Designing a minibinder against a START-like domain-containing protein

The target is a START-like domain-containing protein from Bacteroidota, and the chain shown may be one domain of it.

Target sequence: MAAKKQQYQLEFVLSYSSFSALWDMISTPEGLEAWFADKAERTENNAIRFEWGGQQQTANIKNIKTNEYARFHWEDTPEKYFFEFRLAKNELTGELTLIITDFAFPDDMDDEKQLWESCVSNLCRVLGM

The binder is a minibinder of 63 residues.

Starting design: MEYYIFNETRRAVEEEHGIEYTEEFSILIPKTASEGDAELTLAIVRMMIKNRPKDKIEEELDQ

Predicted complex (target, then binder):
Amino acid sequence: MAAKKQQYQLEFVLSYSSFSALWDMISTPEGLEAWFADKAERTENNAIRFEWGGQQQTANIKNIKTNEYARFHWEDTPEKYFFEFRLAKNELTGELTLIITDFAFPDDMDDEKQLWESCVSNLCRVLGM
Amino acid sequence: MEYYIFNETRRAVEEEHGIEYTEEFSILIPKTASEGDAELTLAIVRMMIKNRPKDKIEEELDQ
């Protein structure tokens, strides 16, 4: 039986108040290139080619709902898997929350969560938080 | 541009004949990168390599 990835979510409460700036950071190649990857380039097939350390991985853009979420699918993986960035505003505090949904094998899950935490730490640094 | 070069390997299996071989990857880290940025990039790429499909005949055909 093939191993299955399991879905998980991470929530990051951000003290940054510009919704539109944060939305651009998570939904465009130029924004993602600032914190998520070394390089990010839009391809002709509705995908983004990411690069880290000279190694490339392409993600199909599954859906972008403006000011709500951006969902991606790593090329060459089963169609049921995706990663997603979602923005929400806390109505009581006005704080923004970045919600990341991803899939990982159970044995990798803690390591992948730690990688996301480090990436979001970079996002916060770039945004001056 | 000047880079530190890290080498990673993984074992792969050629699908048609079931032959095991070693796949090698170079990870390029700009010499201007901070230590924290370099460590994160290495961790990300090592995870990508670990999860890459082990059938490499398709990569040769894509060249």

How does the starting design sit? It uses two elements. Strand 2 of the binder runs along the target near Gly53 and Gln55: the backbones of binder Ser26 and Leu28 hydrogen-bond there, while Phe25 and Ile27 rest against the same stretch. Helix 1 of the binder supplies most of the rest. Its Leu40, Thr41, Ile44, Val45, Met47 and Met48 cover a largely nonpolar patch that includes target Trp52, Leu115, Ser118 and Cys119. Around that patch, binder Asp37 pairs with target Arg125, Lys50 pairs with target Asp108, and Arg52 hydrogen-bonds to target Gln55. Every pose and every verdict below is computed by structure prediction; none has been measured. Each trial is compared with the best design so far.

1. Problem: Leu40 sits on helix 1 of the binder, facing the target. What does the mutation Leu40Asn do? Solution: It is predicted to weaken binding severely, so the starting design stays the best so far. The leucine rests against target Ser118 and Cys119. With asparagine the model no longer settles on a trustworthy pose, so there are no new contacts to read. A likely reason is that a polar amide replaces a greasy side chain where nonpolar contact is wanted.

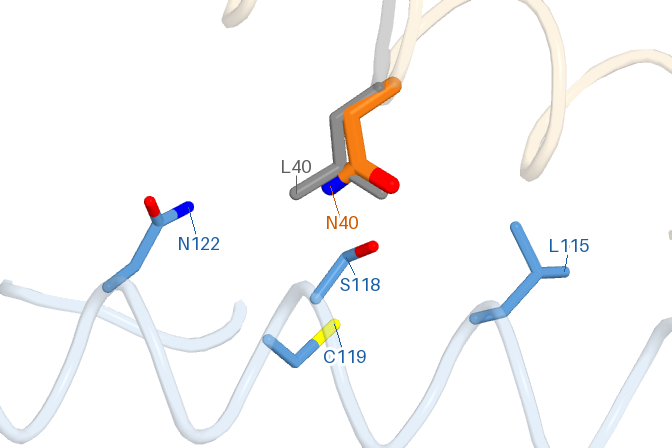
Close-up of Leu40Asn laid onto the earlier design's pose, with the old side chain gray, the new one orange and target Leu115, Ser118, Cys119 and Asn122 blue. Each close-up shows one of several predicted models, with close polar atoms joined by dashes; the description keeps to bonds found in a majority of the models.

2. Problem: Two mutations come together, Arg10Met on strand 1 and Ser26Thr on strand 2 of the binder. How does the pair fare? Solution: It is predicted to be beneficial, and both mutations are carried forward. Residue 10 has no steady target contact before or after, and residue 26 keeps its backbone hydrogen bond to target Gln55. The visible gains lie on helix 1, where Asn51 and Lys54 now touch target Phe105 and Lys54 forms a salt bridge with target Asp108; Leu40 loses its contact with Cys119. Neither mutation can be credited separately.

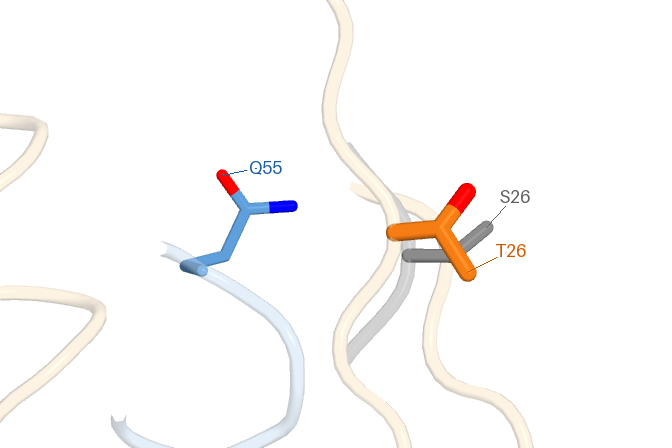
Close-up of Ser26Thr beside target Gln55.

3. Problem: Leu40 is tested again, this time with an acid, Leu40Glu. Is a charge acceptable here? Solution: The variant is expected to be a far weaker binder, and it is set aside. In the best design so far the leucine lies against target Ser118; with glutamate, no reliable pose emerges. As with asparagine, the probable cause is the loss of a nonpolar side chain, here in exchange for a full negative charge.

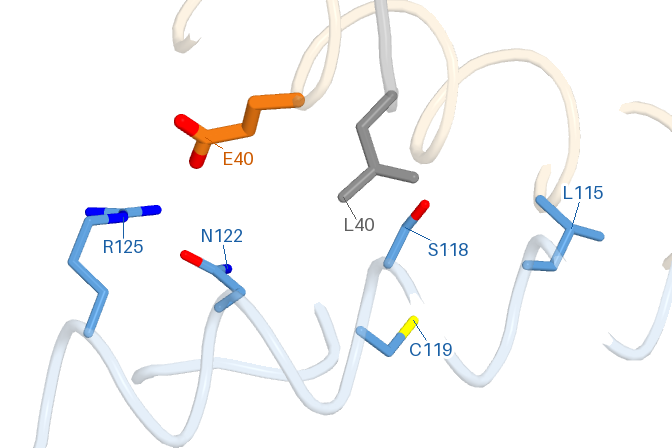
Close-up of Leu40Glu, with target Leu115, Ser118, Cys119, Asn122 and Arg125 drawn.

4. Problem: Ile27Asn on strand 2 and Asn51His on helix 1 are made together. What follows? Solution: Predicted affinity decreases sharply, and neither mutation is kept. Beforehand, Ile27 rests against target Gly53, while Asn51 touches target Phe105 and hydrogen-bonds to target Glu112. Afterwards the model gives no dependable placement for either residue. Putting a polar group in place of isoleucine may contribute, but the trial cannot say which mutation does the harm.

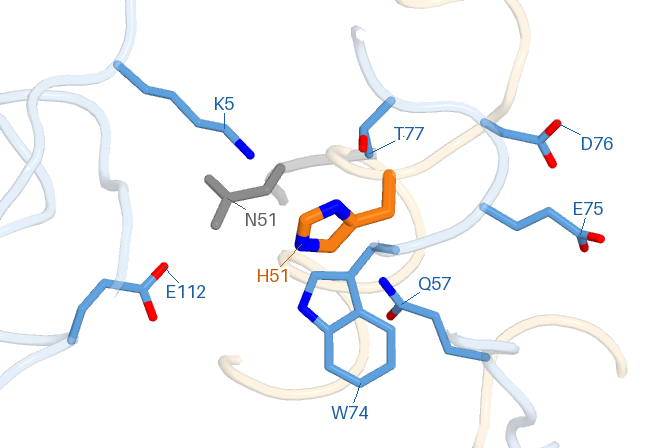
Close-up of Asn51His laid onto the earlier design's pose, with target Lys5, Gln57, Trp74, Glu75, Asp76, Thr77 and Glu112 drawn.

5. Problem: Leu28Glu on strand 2 is paired with Val45Ala on helix 1. Does the binder tolerate both? Solution: The pair is predicted to be deleterious, though not drastically, and the best design so far is unchanged. Residue 28 keeps its backbone-to-backbone hydrogen bond with target Gly53. At position 45, the valine's contact with target Trp52 and Gln55 shrinks to a light touch. Thr41 gains a hydrogen bond to target Asp38 and Ile49 reaches Gln55, yet these do not rescue the result. The smaller alanine probably leaves less surface in contact, although the glutamate could also share the blame.

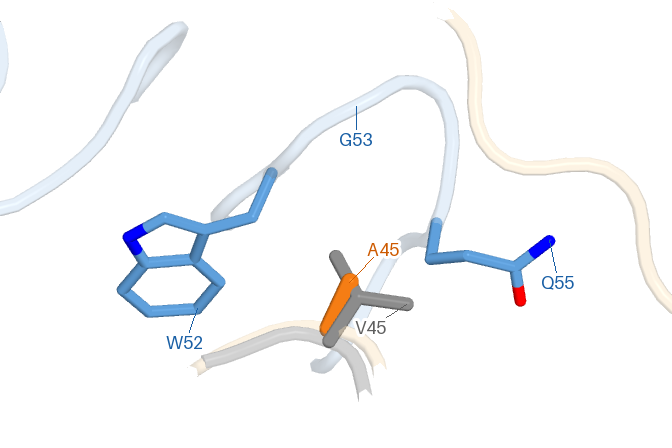
Close-up of Val45Ala, with target Trp52, Gly53 and Gln55 drawn.

6. Problem: Thr41 is on helix 1, close to the target. What if it becomes larger and fully nonpolar, as in Thr41Ile? Solution: The modelled interface deteriorates badly, and threonine stays. Thr41 rests against target Trp52, whereas the isoleucine variant has no pose that can be trusted. The added bulk may not fit beside the tryptophan, so more greasy surface is not automatically an advantage.

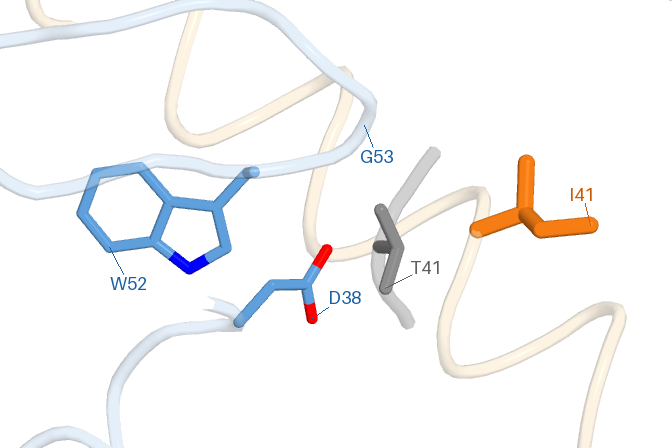
Close-up of Thr41Ile, with target Asp38, Trp52 and Gly53 drawn.

7. Problem: Thr32Ser, in a loop, accompanies Ile44Arg on helix 1. Can the helix accept an arginine there? Solution: This combination is predicted to weaken binding by a wide margin and is dropped. Thr32 has no steady target contact to lose, while Ile44 lies against target Trp52. The variant yields no secure pose. The long, charged arginine is the likelier culprit, since it replaces a nonpolar side chain next to an aromatic ring.

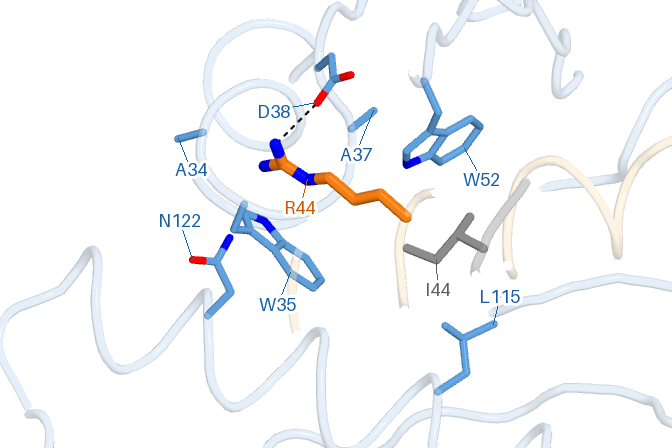
Close-up of Ile44Arg, with target Ala34, Trp35, Ala37, Asp38, Trp52, Leu115 and Asn122 drawn.

8. Problem: Leu40Ile and Val45Leu swap one nonpolar side chain for another at two helix 1 positions. Is being nonpolar enough? Solution: Apparently not, because the pair is expected to be a much weaker binder, and both mutations are rejected. Leu40 had rested against target Ser118, and Val45 against target Trp52 and Gln55; the model finds no convincing pose for the replacements. Side-chain shape seems to matter here as well as polarity, but the two positions cannot be separated.

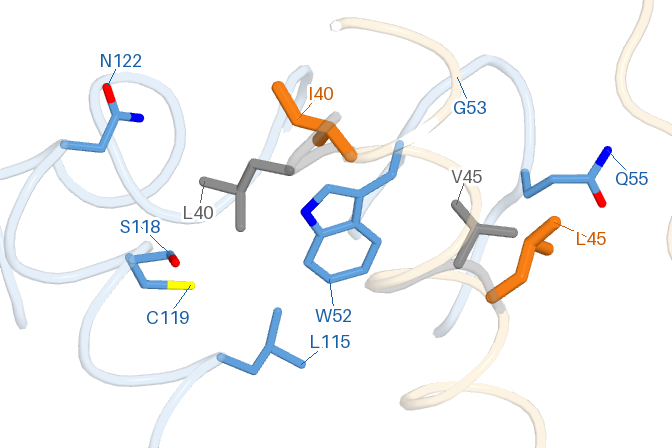
Close-up of Leu40Ile and Val45Leu, with target Trp52, Gly53, Gln55, Leu115, Ser118, Cys119 and Asn122 drawn.

9. Problem: Asp37Gln and Glu59Gly alter the two ends of helix 1. What is the effect? Solution: Predicted affinity decreases, and the best design so far remains in place. Asp37 only grazes target Arg125, and its glutamine replacement hydrogen-bonds to target Asn122. At the other end, Glu59 gives up its contact with target Thr77 and Pro78. Also gone are the touch between Asn51 and Phe105 and the salt bridge between Glu58 and target Lys80. Glycine has no side chain to offer, which may explain part of the loss, but the trial does not isolate it.

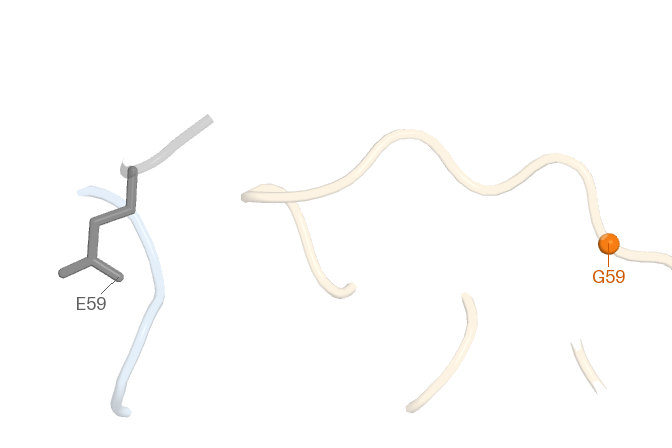
Close-up of Glu59Gly, the old binder laid onto the new pose, with no target residue close enough to be drawn.

10. Problem: Leu28Arg on strand 2 is combined with Thr32Ser in the nearby loop. Does a positive charge at position 28 matter? Solution: The pair is predicted to be neutral, so it is not adopted. Residue 28 still makes its backbone-to-backbone hydrogen bond with target Gly53, and residue 32 has no steady contact either way. The contact that counts at position 28 seems to come from the backbone, which would leave the side chain some freedom.

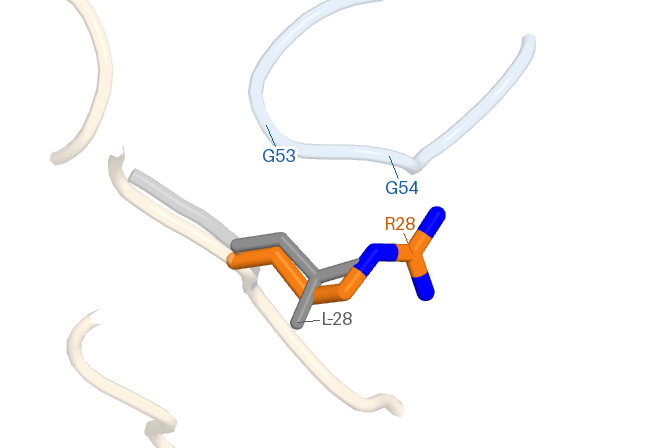
Close-up of Leu28Arg, with target Gly53 and Gly54 drawn.

11. Problem: Val45 on helix 1 lies near a target tryptophan. Would an aromatic partner, Val45Tyr, do well? Solution: It is predicted to be strongly deleterious, and valine is retained. The valine touches target Trp52 and Gln55, but the tyrosine variant gives no pose worth relying on. Tyrosine is much larger than valine, and the likely difficulty is a lack of room.

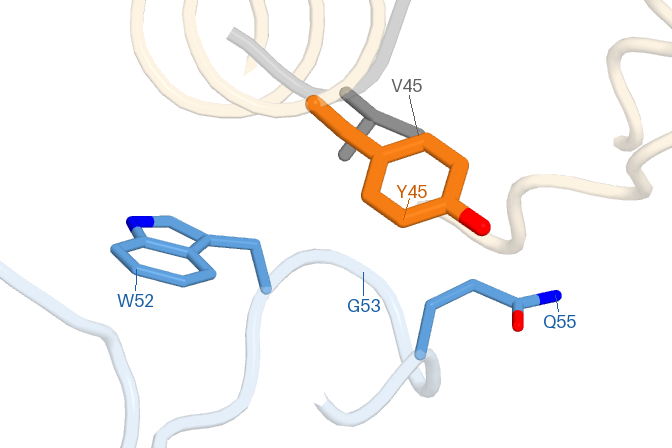
Close-up of Val45Tyr, with target Trp52, Gly53 and Gln55 drawn.

12. Problem: Glu23Gln on strand 2 and Leu42Lys on helix 1 change two residues without steady target contacts. Can that matter? Solution: The modelled interface improves, and both mutations join the best design so far. Neither new side chain gains a steady contact. The one recorded change is unhelpful on its face: binder Glu59 now sits near target Asp76, which has the same charge. The contacts therefore do not explain the gain, nor show which mutation brings it.

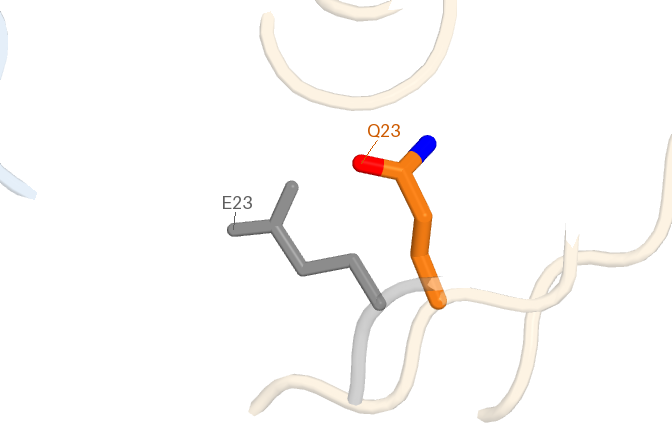
Close-up of Glu23Gln, with no target residue close enough to be drawn.

13. Problem: Ile27Leu on strand 2 is tried with Arg52His on helix 1. How do they do together? Solution: They are predicted to weaken binding greatly, and both are discarded. Residue 27 grazes target Gly53 before and after. Arg52, however, hydrogen-bonds to the backbone of target Gln56, and His52 has no steady contact; Met48 also loses its touch on Gln55. The shorter histidine probably fails to reach as far as arginine, though the change at 27 is not ruled out.

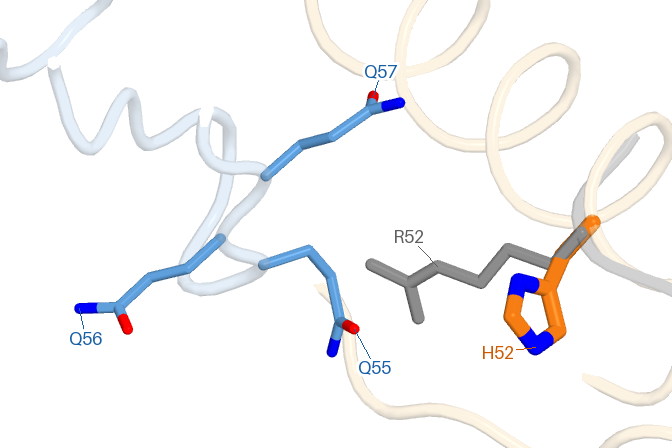
Close-up of Arg52His, with target Gln55, Gln56 and Gln57 drawn.

14. Problem: Pro53 lies within helix 1 but has no steady target contact. What does Pro53Leu change? Solution: This single mutation is predicted to strengthen binding, and it is carried forward. Leu53 does not touch the target steadily either. Arg52 gains a hydrogen bond to target Gln57, while contacts from Asn51 to Phe105, Asp55 to Thr77 and Glu58 to Pro78 disappear. The tally is mixed, so the contacts alone do not account for the gain. Proline fits poorly within most helices, so a steadier helix is one possible reason.

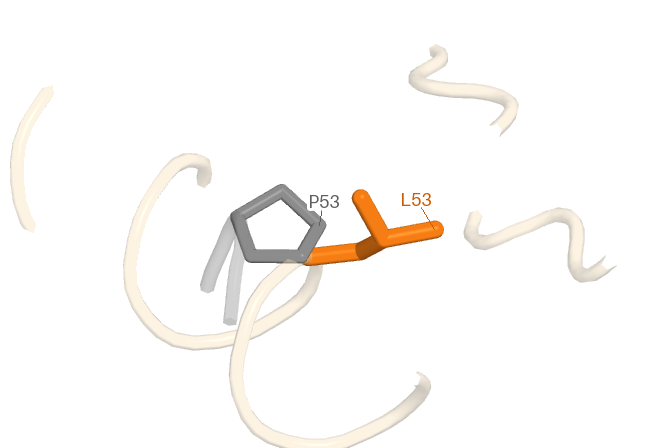
Close-up of Pro53Leu, with no target residue close enough to be drawn.

15. Problem: Glu14Asp, on strand 1, shortens an acid by one carbon. Is the difference felt? Solution: It is predicted to be neutral, and the best design so far stands. Glu14 only brushes target Met1, and Asp14 loses even that. Such a light contact probably contributes little.

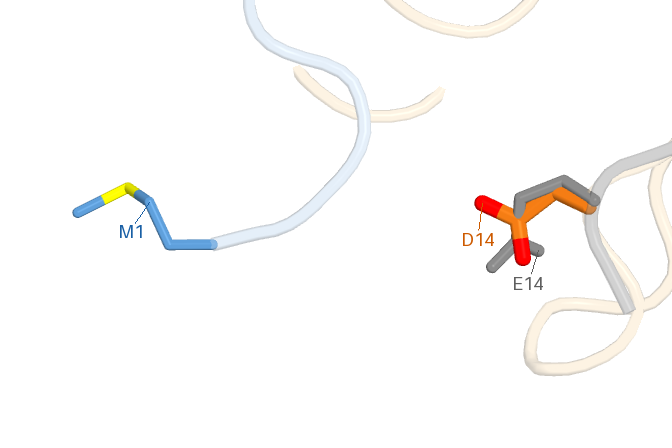
Close-up of Glu14Asp beside target Met1.

16. Problem: Thr41His and Ile44Asn place two polar side chains next to each other on helix 1. Do they find partners? Solution: One does, yet the pair is expected to be a far weaker binder and is turned down. His41 exchanges Thr41's contact with target Trp52 for a hydrogen bond to target Asp38. Asn44 still touches Trp52 but loses Leu115, and Arg52 loses its hydrogen bond to Gln57. Replacing nonpolar isoleucine with a polar residue is a plausible cause, although the two mutations are not separated.

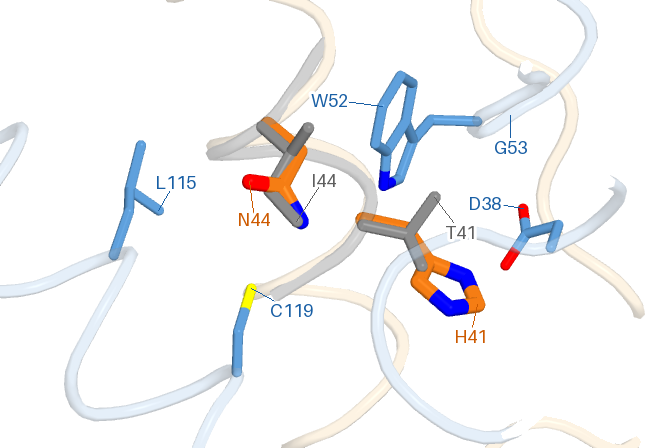
Close-up of Ile44Asn and Thr41His, with target Asp38, Trp52, Gly53, Leu115 and Cys119 drawn.

17. Problem: Tyr21Lys and Thr26Ser both fall on strand 2. Does returning residue 26 to serine cost anything? Solution: Together the two are predicted to be neutral, and neither is adopted. Residue 21 has no steady target contact in either form, residue 26 keeps its backbone hydrogen bond to target Gln55, and Leu28 gains a touch on target Gly54. A bond made by the backbone can survive a change of side chain, which fits the result.

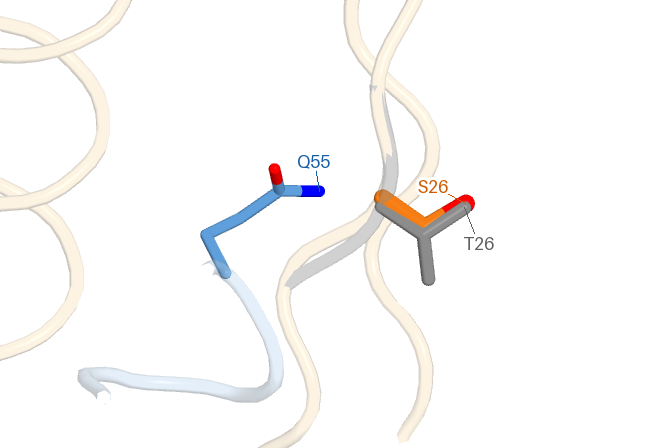
Close-up of Thr26Ser beside target Gln55.

18. Problem: Thr26Val on strand 2 comes with Lys54Glu on helix 1, which reverses a charge. What happens? Solution: No real change is predicted, so the best design so far is kept as it is. Residue 26 again holds its backbone hydrogen bond to Gln55. Lys54 had touched target Phe105 and paired with target Asp108; Glu54 touches Phe105 and Met1 but sits near Asp108 with a like charge. That exchange would ordinarily look costly, and the contacts do not show why the outcome is level.

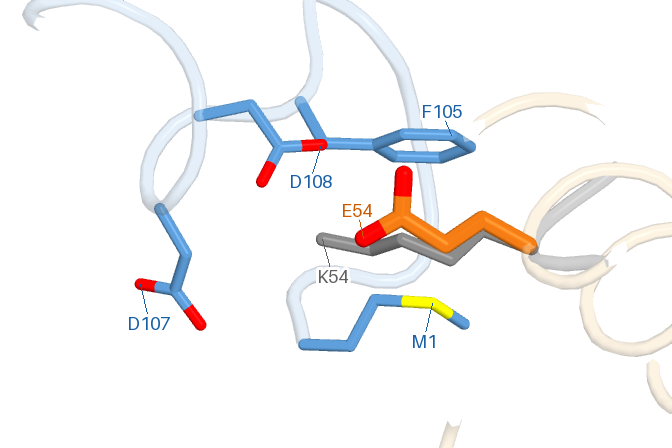
Close-up of Lys54Glu, with target Met1, Phe105, Asp107 and Asp108 drawn.

The overall best is the design that emerges from trial 14. It carries Arg10Met, Ser26Thr, Glu23Gln, Leu42Lys and Pro53Leu, and it is predicted to be a far stronger binder than the starting design.

Final design: MEYYIFNETMRAVEEEHGIEYTQEFTILIPKTASEGDAELTKAIVRMMIKNRLKDKIEEELDQ

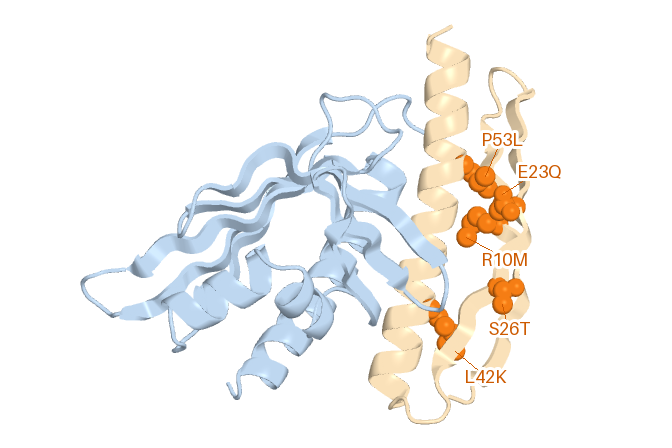
The whole final complex, with the target pale blue, the binder pale orange and the side chains that differ from the start shown as orange spheres.

What does this target want from a binder? Above all, the predictions favor a well-fitted, mostly nonpolar helix face against target Trp52, Leu115 and Ser118. Leucine is favored at position 40: asparagine and glutamate each fail alone, and isoleucine fails alongside a second mutation. Position 44 favors isoleucine, since both trials with a polar or charged replacement do badly, though each includes another change. Position 45 favors valine: tyrosine fails alone, while alanine and leucine appear only in losing pairs. Threonine is favored at 41, where isoleucine fails alone and histidine fails in a pair.

On strand 2, the backbone hydrogen bonds to Gln55 and Gly53 matter more visibly than the side chains that accompany them. Serine, threonine and valine all preserve the bond at position 26, and arginine at 28 is tolerated. Isoleucine is the safer choice at 27, although both replacements there were tested with a second mutation.

Around the edge, the predictions favor keeping Arg52, which can reach Gln56 and Gln57, and Lys50, which pairs with Asp108. Lys54 also pairs with Asp108, but its charge appears less critical. Positions away from the target deserve attention too, since Pro53Leu helps without touching it. What to avoid is polar or charged groups facing Trp52 and Leu115, extra bulk at 41 or 45, and the assumption that one new hydrogen bond will repay a lost nonpolar fit.